# An antibody interface with TmcE, one mutation at a time

The target is TmcE from Actinomycetes: MFETLKEVLVDKLEADPEEITPEATVEDAGLDSLSIVELSIILEKDHAIAITDDELLAAPTIGDMARLMEERNAAL

The starting antibody Fv, with its heavy chain (HC) and light chain (LC) each numbered sequentially: VH: QVKLVQSGAEVKKPGASVKVSCKASGYNIKKLAFAWVRQAPGQGLEWIGEIDPKDGETNYAQKFQGRATMTADTSTSTVYMELSSLRSEDTAVYYCARLSELVRLLKVWGQGTTVTVSS VL: DIQMTQSPSSLSASVGDRVTITCQASQDIGKYLNWYQQKPGKAPKLLIYYASRLLSGVPSRFSGSGSGTDYTFTISSLQPEDIATYYCQQGYSSSLTFGGGTKVEIK

Backbone model:
Amino acid sequence: MFETLKEVLVDKLEADPEEITPEATVEDAGLDSLSIVELSIILEKDHAIAITDDELLAAPTIGDMARLMEERNAAL
Amino acid sequence: QVKLVQSGAEVKKPGASVKVSCKASGYNIKKLAFAWVRQAPGQGLEWIGEIDPKDGETNYAQKFQGRATMTADTSTSTVYMELSSLRSEDTAVYYCARLSELVRLLKVWGQGTTVTVSS
Amino acid sequence: DIQMTQSPSSLSASVGDRVTITCQASQDIGKYLNWYQQKPGKAPKLLIYYASRLLSGVPSRFSGSGSGTDYTFTISSLQPEDIATYYCQQGYSSSLTFGGGTKVEIK
């Protein structure tokens, strides 16, 4: 899921690929609260993964967001 | 987070123009688009149009086509909306808001600029 | 343009009441429907996006539902601080449009 998340962040949200690491925070990645709202909708619409912006913001790092995506994708 | 600060109140006569500014400040904003929305006294919200400062592309509501002009100065992180040929029904509070082009919502709003058109 | 018909235009309710506001689009808008709260003298504030997603920091008494053309905004237990005007807004088309607003008052 991390590579999928990185592709979304870089391709859709114009994040710098060098800033997207499993250890990066939202701030390290150059993302703001609107970017996280956009991410939430993209994940549901394009990847069938239902995660709210509140849940994404609660994750400490981009790697933690990817783990949450794995959990939600597995919970069918 | 992104913060939007608008220029002060304006009083104009019919037939004049007004130019409202909206200065954006915030951390690590990679893509910014802006909408302008107005609200006449006691009335609802009315979308005027939007601008993408990256390329200066604009989209105006049909009602405002030919009267509204939106511009951006990326060096100062400021967008502008100019409304020409003012009439009394243009009296309103004018808001700028950060627009998500991807999902088309308005999350961060400026404080509003009151424009009064009176003789 | 996509027309947004919001009902009612105003309502009066007691603290603790369930409040329901509806919004009907003139065409299918694919859940691209947002709800805003506006208190007197203030800019609007986004509460709900994508029909049912509660924005981070918004109280859980607010909710939204719907799909296609018909959307609903609910306050499960009205509080005094919820006195405001509420607007729906479609984000499906290139021309954003708002509902006419619903003024909510305490009885």

All structures here are models, and every effect on binding is predicted from them rather than measured.

## CDR-L2 and the adjoining framework

With LC L54P, in CDR-L2, predicted binding stays about where it is. The leucine only grazes target D53, and the proline does the same. Nearby, LC R53 picks up packing against target E44, to no evident benefit. A side chain this peripheral probably has little to gain or lose, and the starting design remains the parent sequence, the best so far and the basis for the next variant.

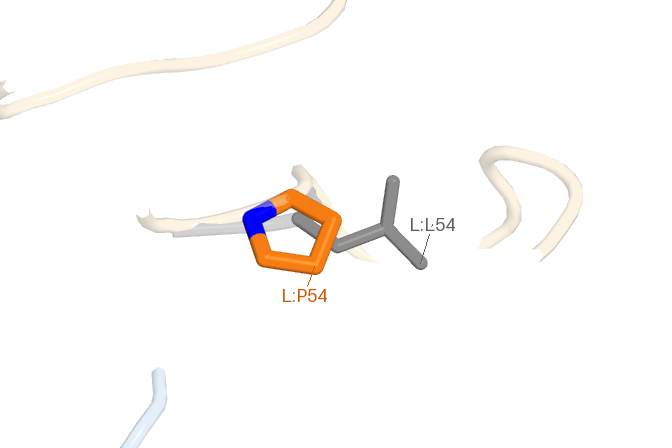
Close-up of LC L54P, with no target residue near enough to draw; in all close-ups the old side chain is gray, the new one orange and any target residues blue. These views use one predicted model apiece and draw its polar contacts as dashes; the text follows the consensus of the predictions, so the two can differ.

As for LC Y49K, in the framework just before CDR-L2, the variant is predicted to bind far more loosely. The tyrosine lies against target V37, I41 and D53, and hydrogen-bonds to both the side chain and backbone of D53. With lysine the complex cannot be modelled reliably, so its contacts are unknown. A flexible, charged chain is plausibly a poor substitute for a ring that covers hydrophobic surface while presenting a hydroxyl. The tyrosine stays.

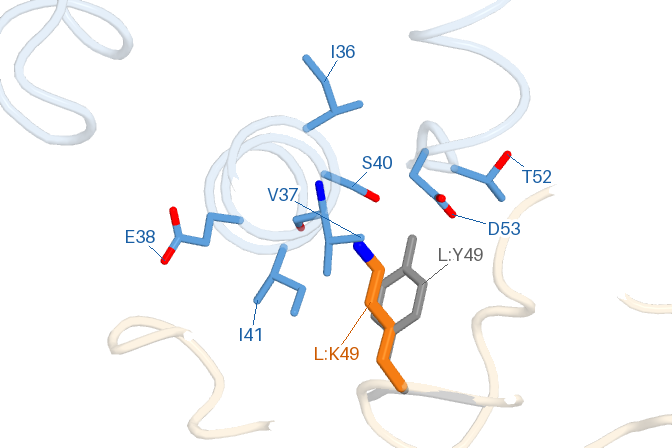
LC Y49K, laid onto the parent sequence's pose, with target residues including V37, S40, I41 and D53.

## CDR-H3 and the framework around target V37

What HC K107Y produces, in CDR-H3, is tighter predicted binding. Lysine and tyrosine both hydrogen-bond to target S33 and pack against S33 and L34. LC R53 gains packing on target E44, but that also happened with LC L54P and brought nothing, so the contacts do not explain the improvement. One reasonable inference is that an uncharged ring suits the hydrophobic L34 better than a charged side chain does. This variant becomes the parent sequence.

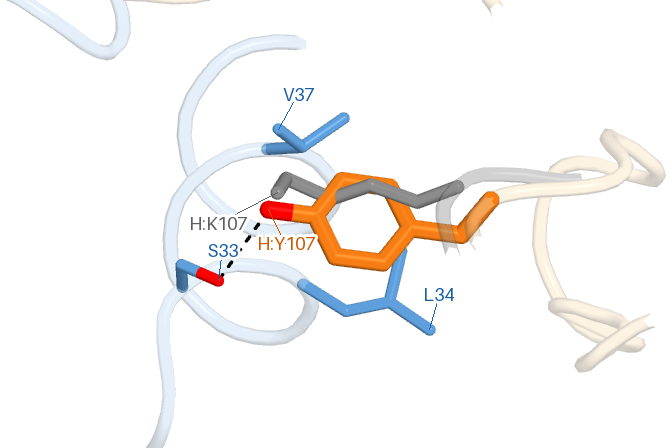
HC K107Y beside target S33, L34 and V37.

The binder bearing LC Y49R is expected to engage the target less tightly than the parent sequence. Arginine still lies against target V37 and I41, adds a hydrogen bond to S40, and replaces the tyrosine's packing and hydrogen bonding at D53 with a salt bridge. HC L102 also reaches target K12. Its neighbours pay, however: LC R53 loses its hydrogen bond to target S40 and its packing on E44, and LC S56 loses its backbone hydrogen bond to target D53. Both positive replacements suggest that the neutral ring fits this spot better, even with an acid close by. The mutation is dropped.

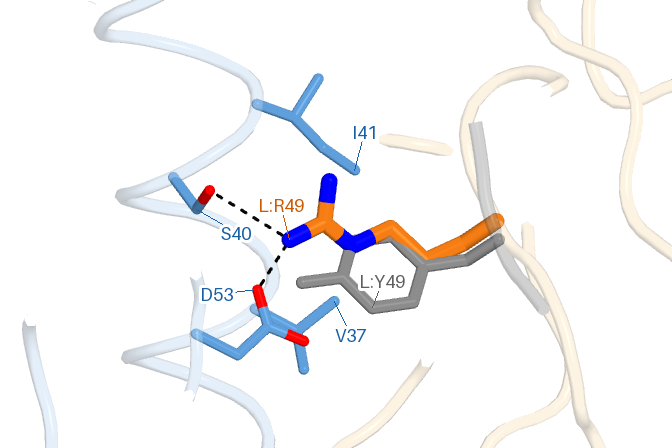
LC Y49R with target V37, S40, I41 and D53.

For HC Y107R, the predicted outcome is a large loss of affinity. Arginine keeps the packing on target L34 but gives up both the packing and the hydrogen bond at S33. Other CDR-H3 contacts go too, as HC S100 leaves target L34 and HC L102 leaves target E38. Lysine and arginine have now both fared worse than tyrosine, which suggests that positive charge is unwelcome here. The parent sequence keeps its tyrosine.

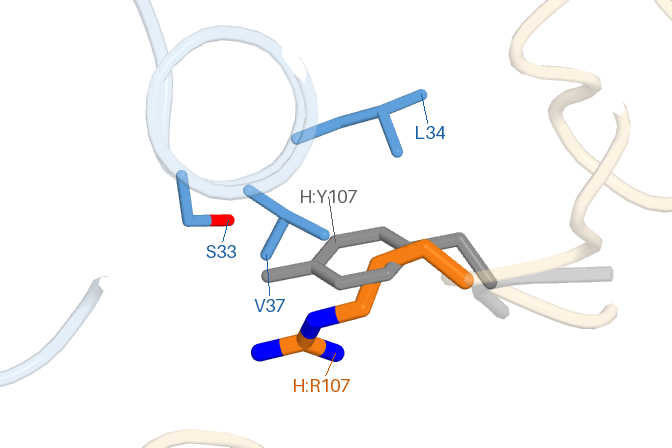
HC Y107R beside target S33, L34 and V37.

With HC R98T, at the base of CDR-H3, predicted binding falls sharply. The arginine does two jobs, forming a salt bridge with target D32 and packing against L34. Threonine, short and neutral, only brushes L34. HC Y107 also loses its hydrogen bond to target S33, and a new one between LC Y32 and target K45 does not compensate. The position appears to need reach and positive charge, so the mutation is set aside.

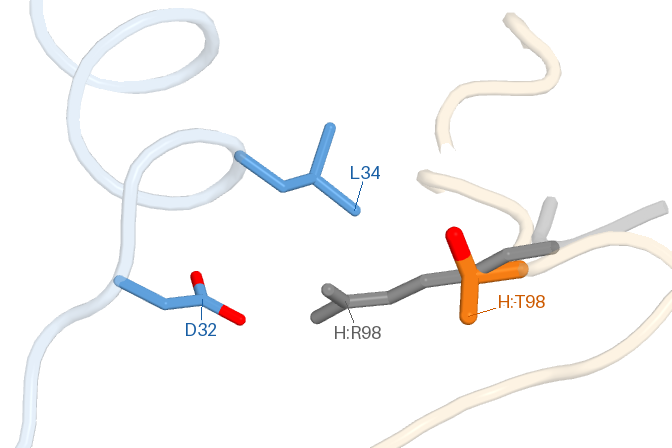
HC R98T with target D32 and L34.

As for HC R98D, this variant is predicted to bind more loosely than the parent sequence. Again the salt bridge to target D32 disappears, contact with L34 becomes marginal, and HC Y107 loses its hydrogen bond to target S33. One might expect an acid near D32 to be more harmful than threonine, yet the loss is smaller, and the contacts do not say why. Both results point to the value of the arginine, which is retained.

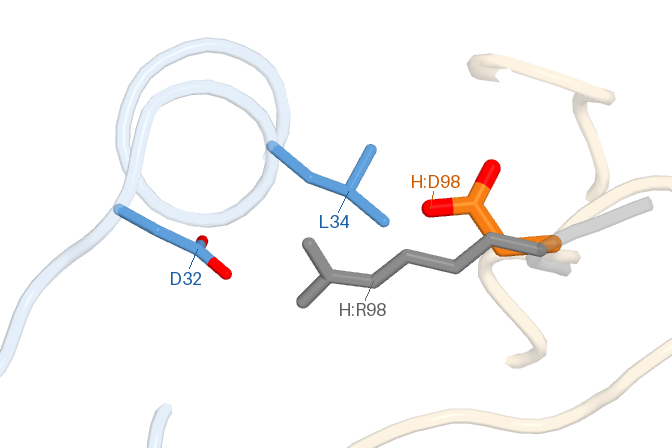
HC R98D with target D32 and L34.

## The light-chain loops and HC 99

What LC R53N produces, in CDR-L2, is much tighter predicted binding. The arginine hydrogen-bonds to target S40 and both packs against and forms a salt bridge with E44. Asparagine makes just a hydrogen bond to E44. The gains lie around it: LC K31 now forms the salt bridge with target E44, and LC Y49 packs against target S40. The shorter, neutral side chain probably makes room for these neighbours, which shows why a residue should be judged along with its surroundings. This variant becomes the parent sequence.

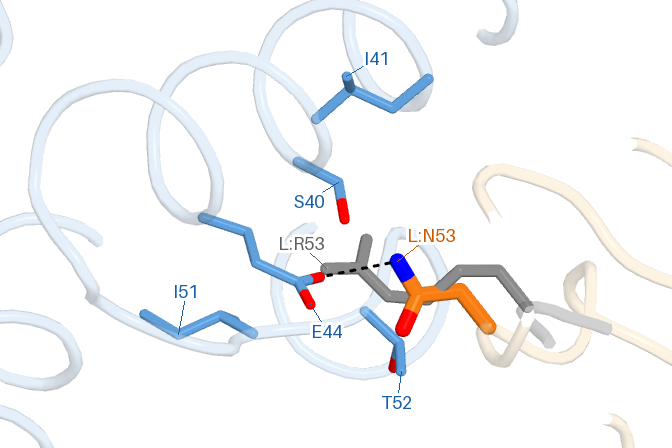
LC R53N with target residues including S40, I41 and E44.

The binder bearing HC L99F, in CDR-H3, is expected to engage the target about as tightly as the parent sequence. Leucine and phenylalanine each make only glancing contact with target L34. Although it sits between two residues that grip the target, this position seems poorly placed to use extra bulk. The leucine stays.

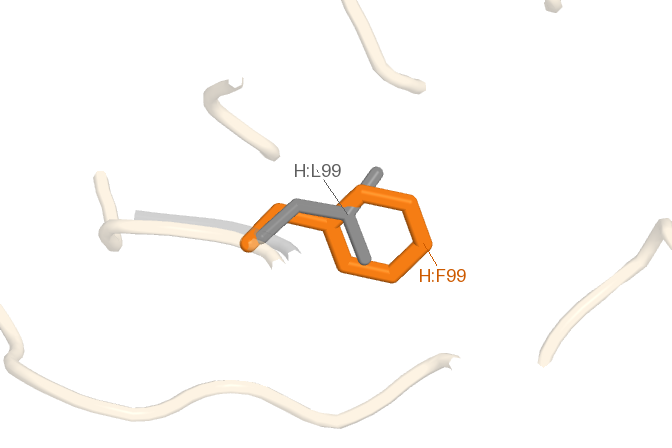
HC L99F, with no target residue near enough to draw.

For LC L54I, the predicted outcome is essentially no change in affinity. Isoleucine skims target T52 and D53, just as leucine does in the current parent sequence. Together with the proline result, this suggests a tolerant position at the rim of the interface. The mutation is not carried forward.

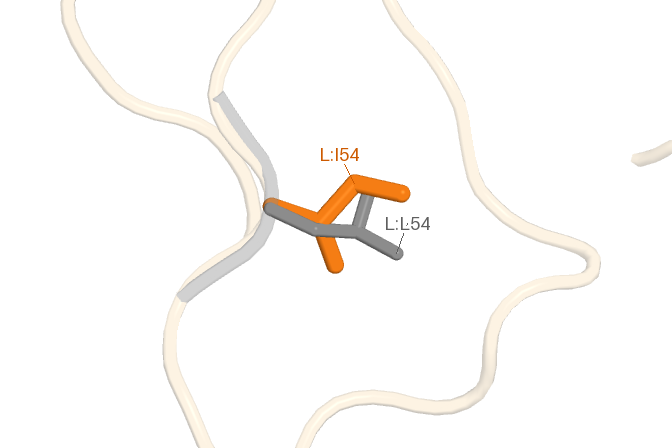
LC L54I, with no target residue near enough to draw.

With LC Y32E, in CDR-L1, predicted binding goes up. The tyrosine merely packs against target K45, whereas glutamate forms a salt bridge with it. LC Y50 now supplies packing on K45, and HC V103 gains packing on target E38. The likely benefit is that the lysine acquires a charge partner while still having an aromatic ring against it. This variant becomes the parent sequence.

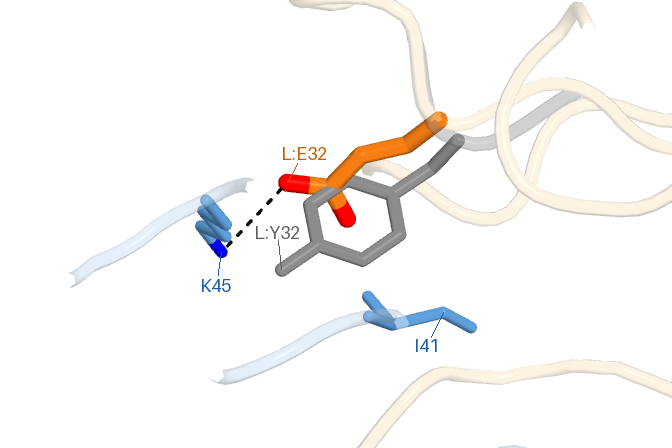
LC Y32E with target I41 and K45.

As for LC L55Q, in CDR-L2, the variant is predicted to bind more loosely. Leucine lightly touches target V37 and D53, and glutamine keeps only the slight contact with D53. So small a difference hardly accounts for the result. Perhaps leucine supports the loop or helps shield the hydrophobic V37, roles that a polar amide would fill less well. The leucine is kept.

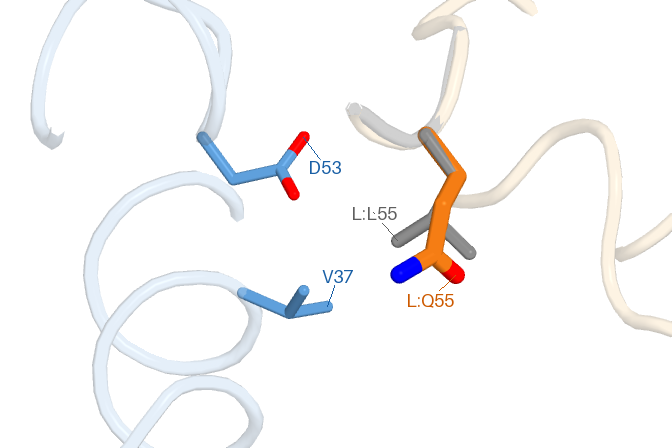
LC L55Q with target V37 and D53.

## CDR-H3 and CDR-L2

What HC Y107L produces is largely unaltered predicted binding. Leucine packs against target S33 and L34 as tyrosine does, but its side chain cannot hydrogen-bond to S33. HC L102 gains packing on target I42. This refines the picture of HC 107: neither the ring nor the hydrogen bond seems essential, and what the two favoured residues share is uncharged bulk. With no clear gain, tyrosine remains in the parent sequence.

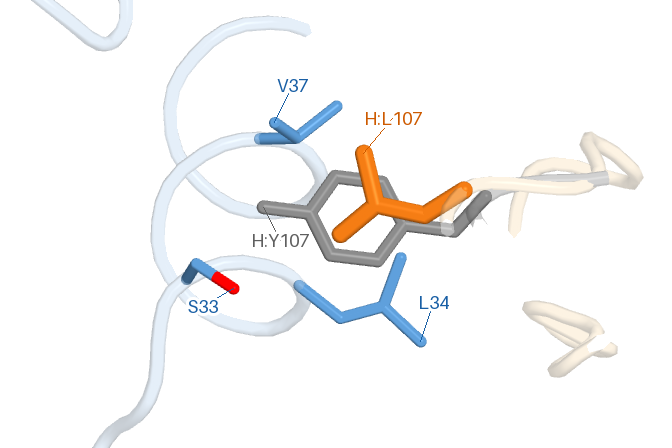
HC Y107L beside target S33, L34 and V37.

The binder bearing LC S56R, in CDR-L2, is expected to engage the target about as tightly as the parent sequence. The backbone hydrogen bond to target D53 survives, as does packing on target D54. Arginine loses serine's hydrogen bond to D54 and adds packing on target L57, without forming a salt bridge to either acid. The exchange appears to be even, and serine stays.

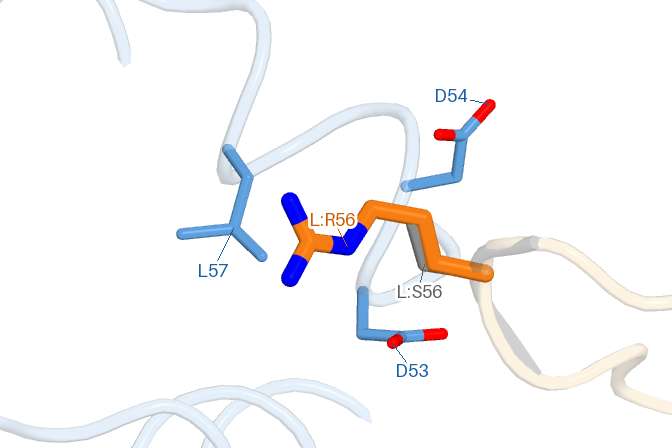
LC S56R with target D53, D54 and L57.

For HC S100I, in CDR-H3, the predicted outcome is a large loss of affinity. Serine packs against target L34 and E38 and hydrogen-bonds to E38. Isoleucine keeps that packing and extends it to V37, but cannot make the hydrogen bond. In addition, HC R98 loses its salt bridge with target D32, and HC V103 loses its packing on target E38. The branched side chain probably crowds a site suited to something small and polar, disturbing the loop on both sides. The mutation is discarded.

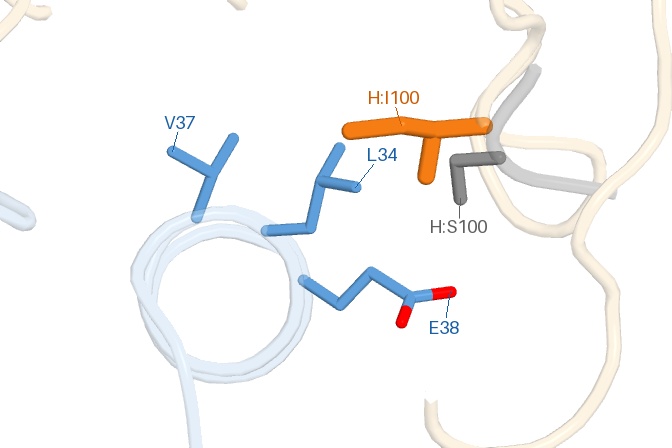
HC S100I with target L34, V37 and E38.

## The whole interface

The best design carries HC K107Y, LC R53N and LC Y32E. It is predicted to bind far more tightly than the starting design, and its interface is modelled with confidence.

Its sequence is: VH: QVKLVQSGAEVKKPGASVKVSCKASGYNIKKLAFAWVRQAPGQGLEWIGEIDPKDGETNYAQKFQGRATMTADTSTSTVYMELSSLRSEDTAVYYCARLSELVRLLYVWGQGTTVTVSS VL: DIQMTQSPSSLSASVGDRVTITCQASQDIGKELNWYQQKPGKAPKLLIYYASNLLSGVPSRFSGSGSGTDYTFTISSLQPEDIATYYCQQGYSSSLTFGGGTKVEIK

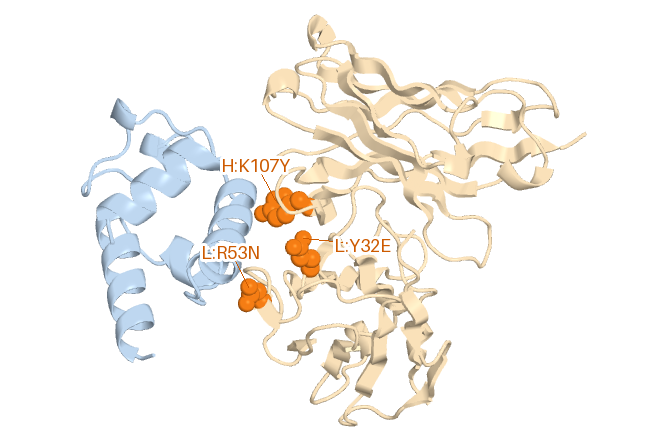
The whole final complex, with the target pale blue, the binder pale orange and the side chains that differ from the start shown as orange spheres.

Around target D32, S33, L34 and E38, the predictions favor a CDR-H3 with three features: arginine at HC 98 to pair with D32, a small hydrogen-bonding residue at HC 100 for E38, and uncharged bulk such as tyrosine or leucine at HC 107 against S33 and L34. Across target V37, S40, I41 and D53, they favor tyrosine at LC 49, with hydrophobic leucine nearby at LC 55. At target E44 and K45, they favor a short, neutral hydrogen-bonding residue at LC 53, which seems to leave E44 available to LC K31, and an acid at LC 32 to meet K45.

The changes tried at LC 54, LC 56 and HC 99 make little predicted difference. The predictions argue against positive charge at LC 49 or HC 107, a short replacement for HC R98, a bulky hydrophobe at HC 100 and a polar amide at LC 55. Although this face of TmcE is rich in acids, they favor charge only where it meets a partner without displacing neighbouring contacts.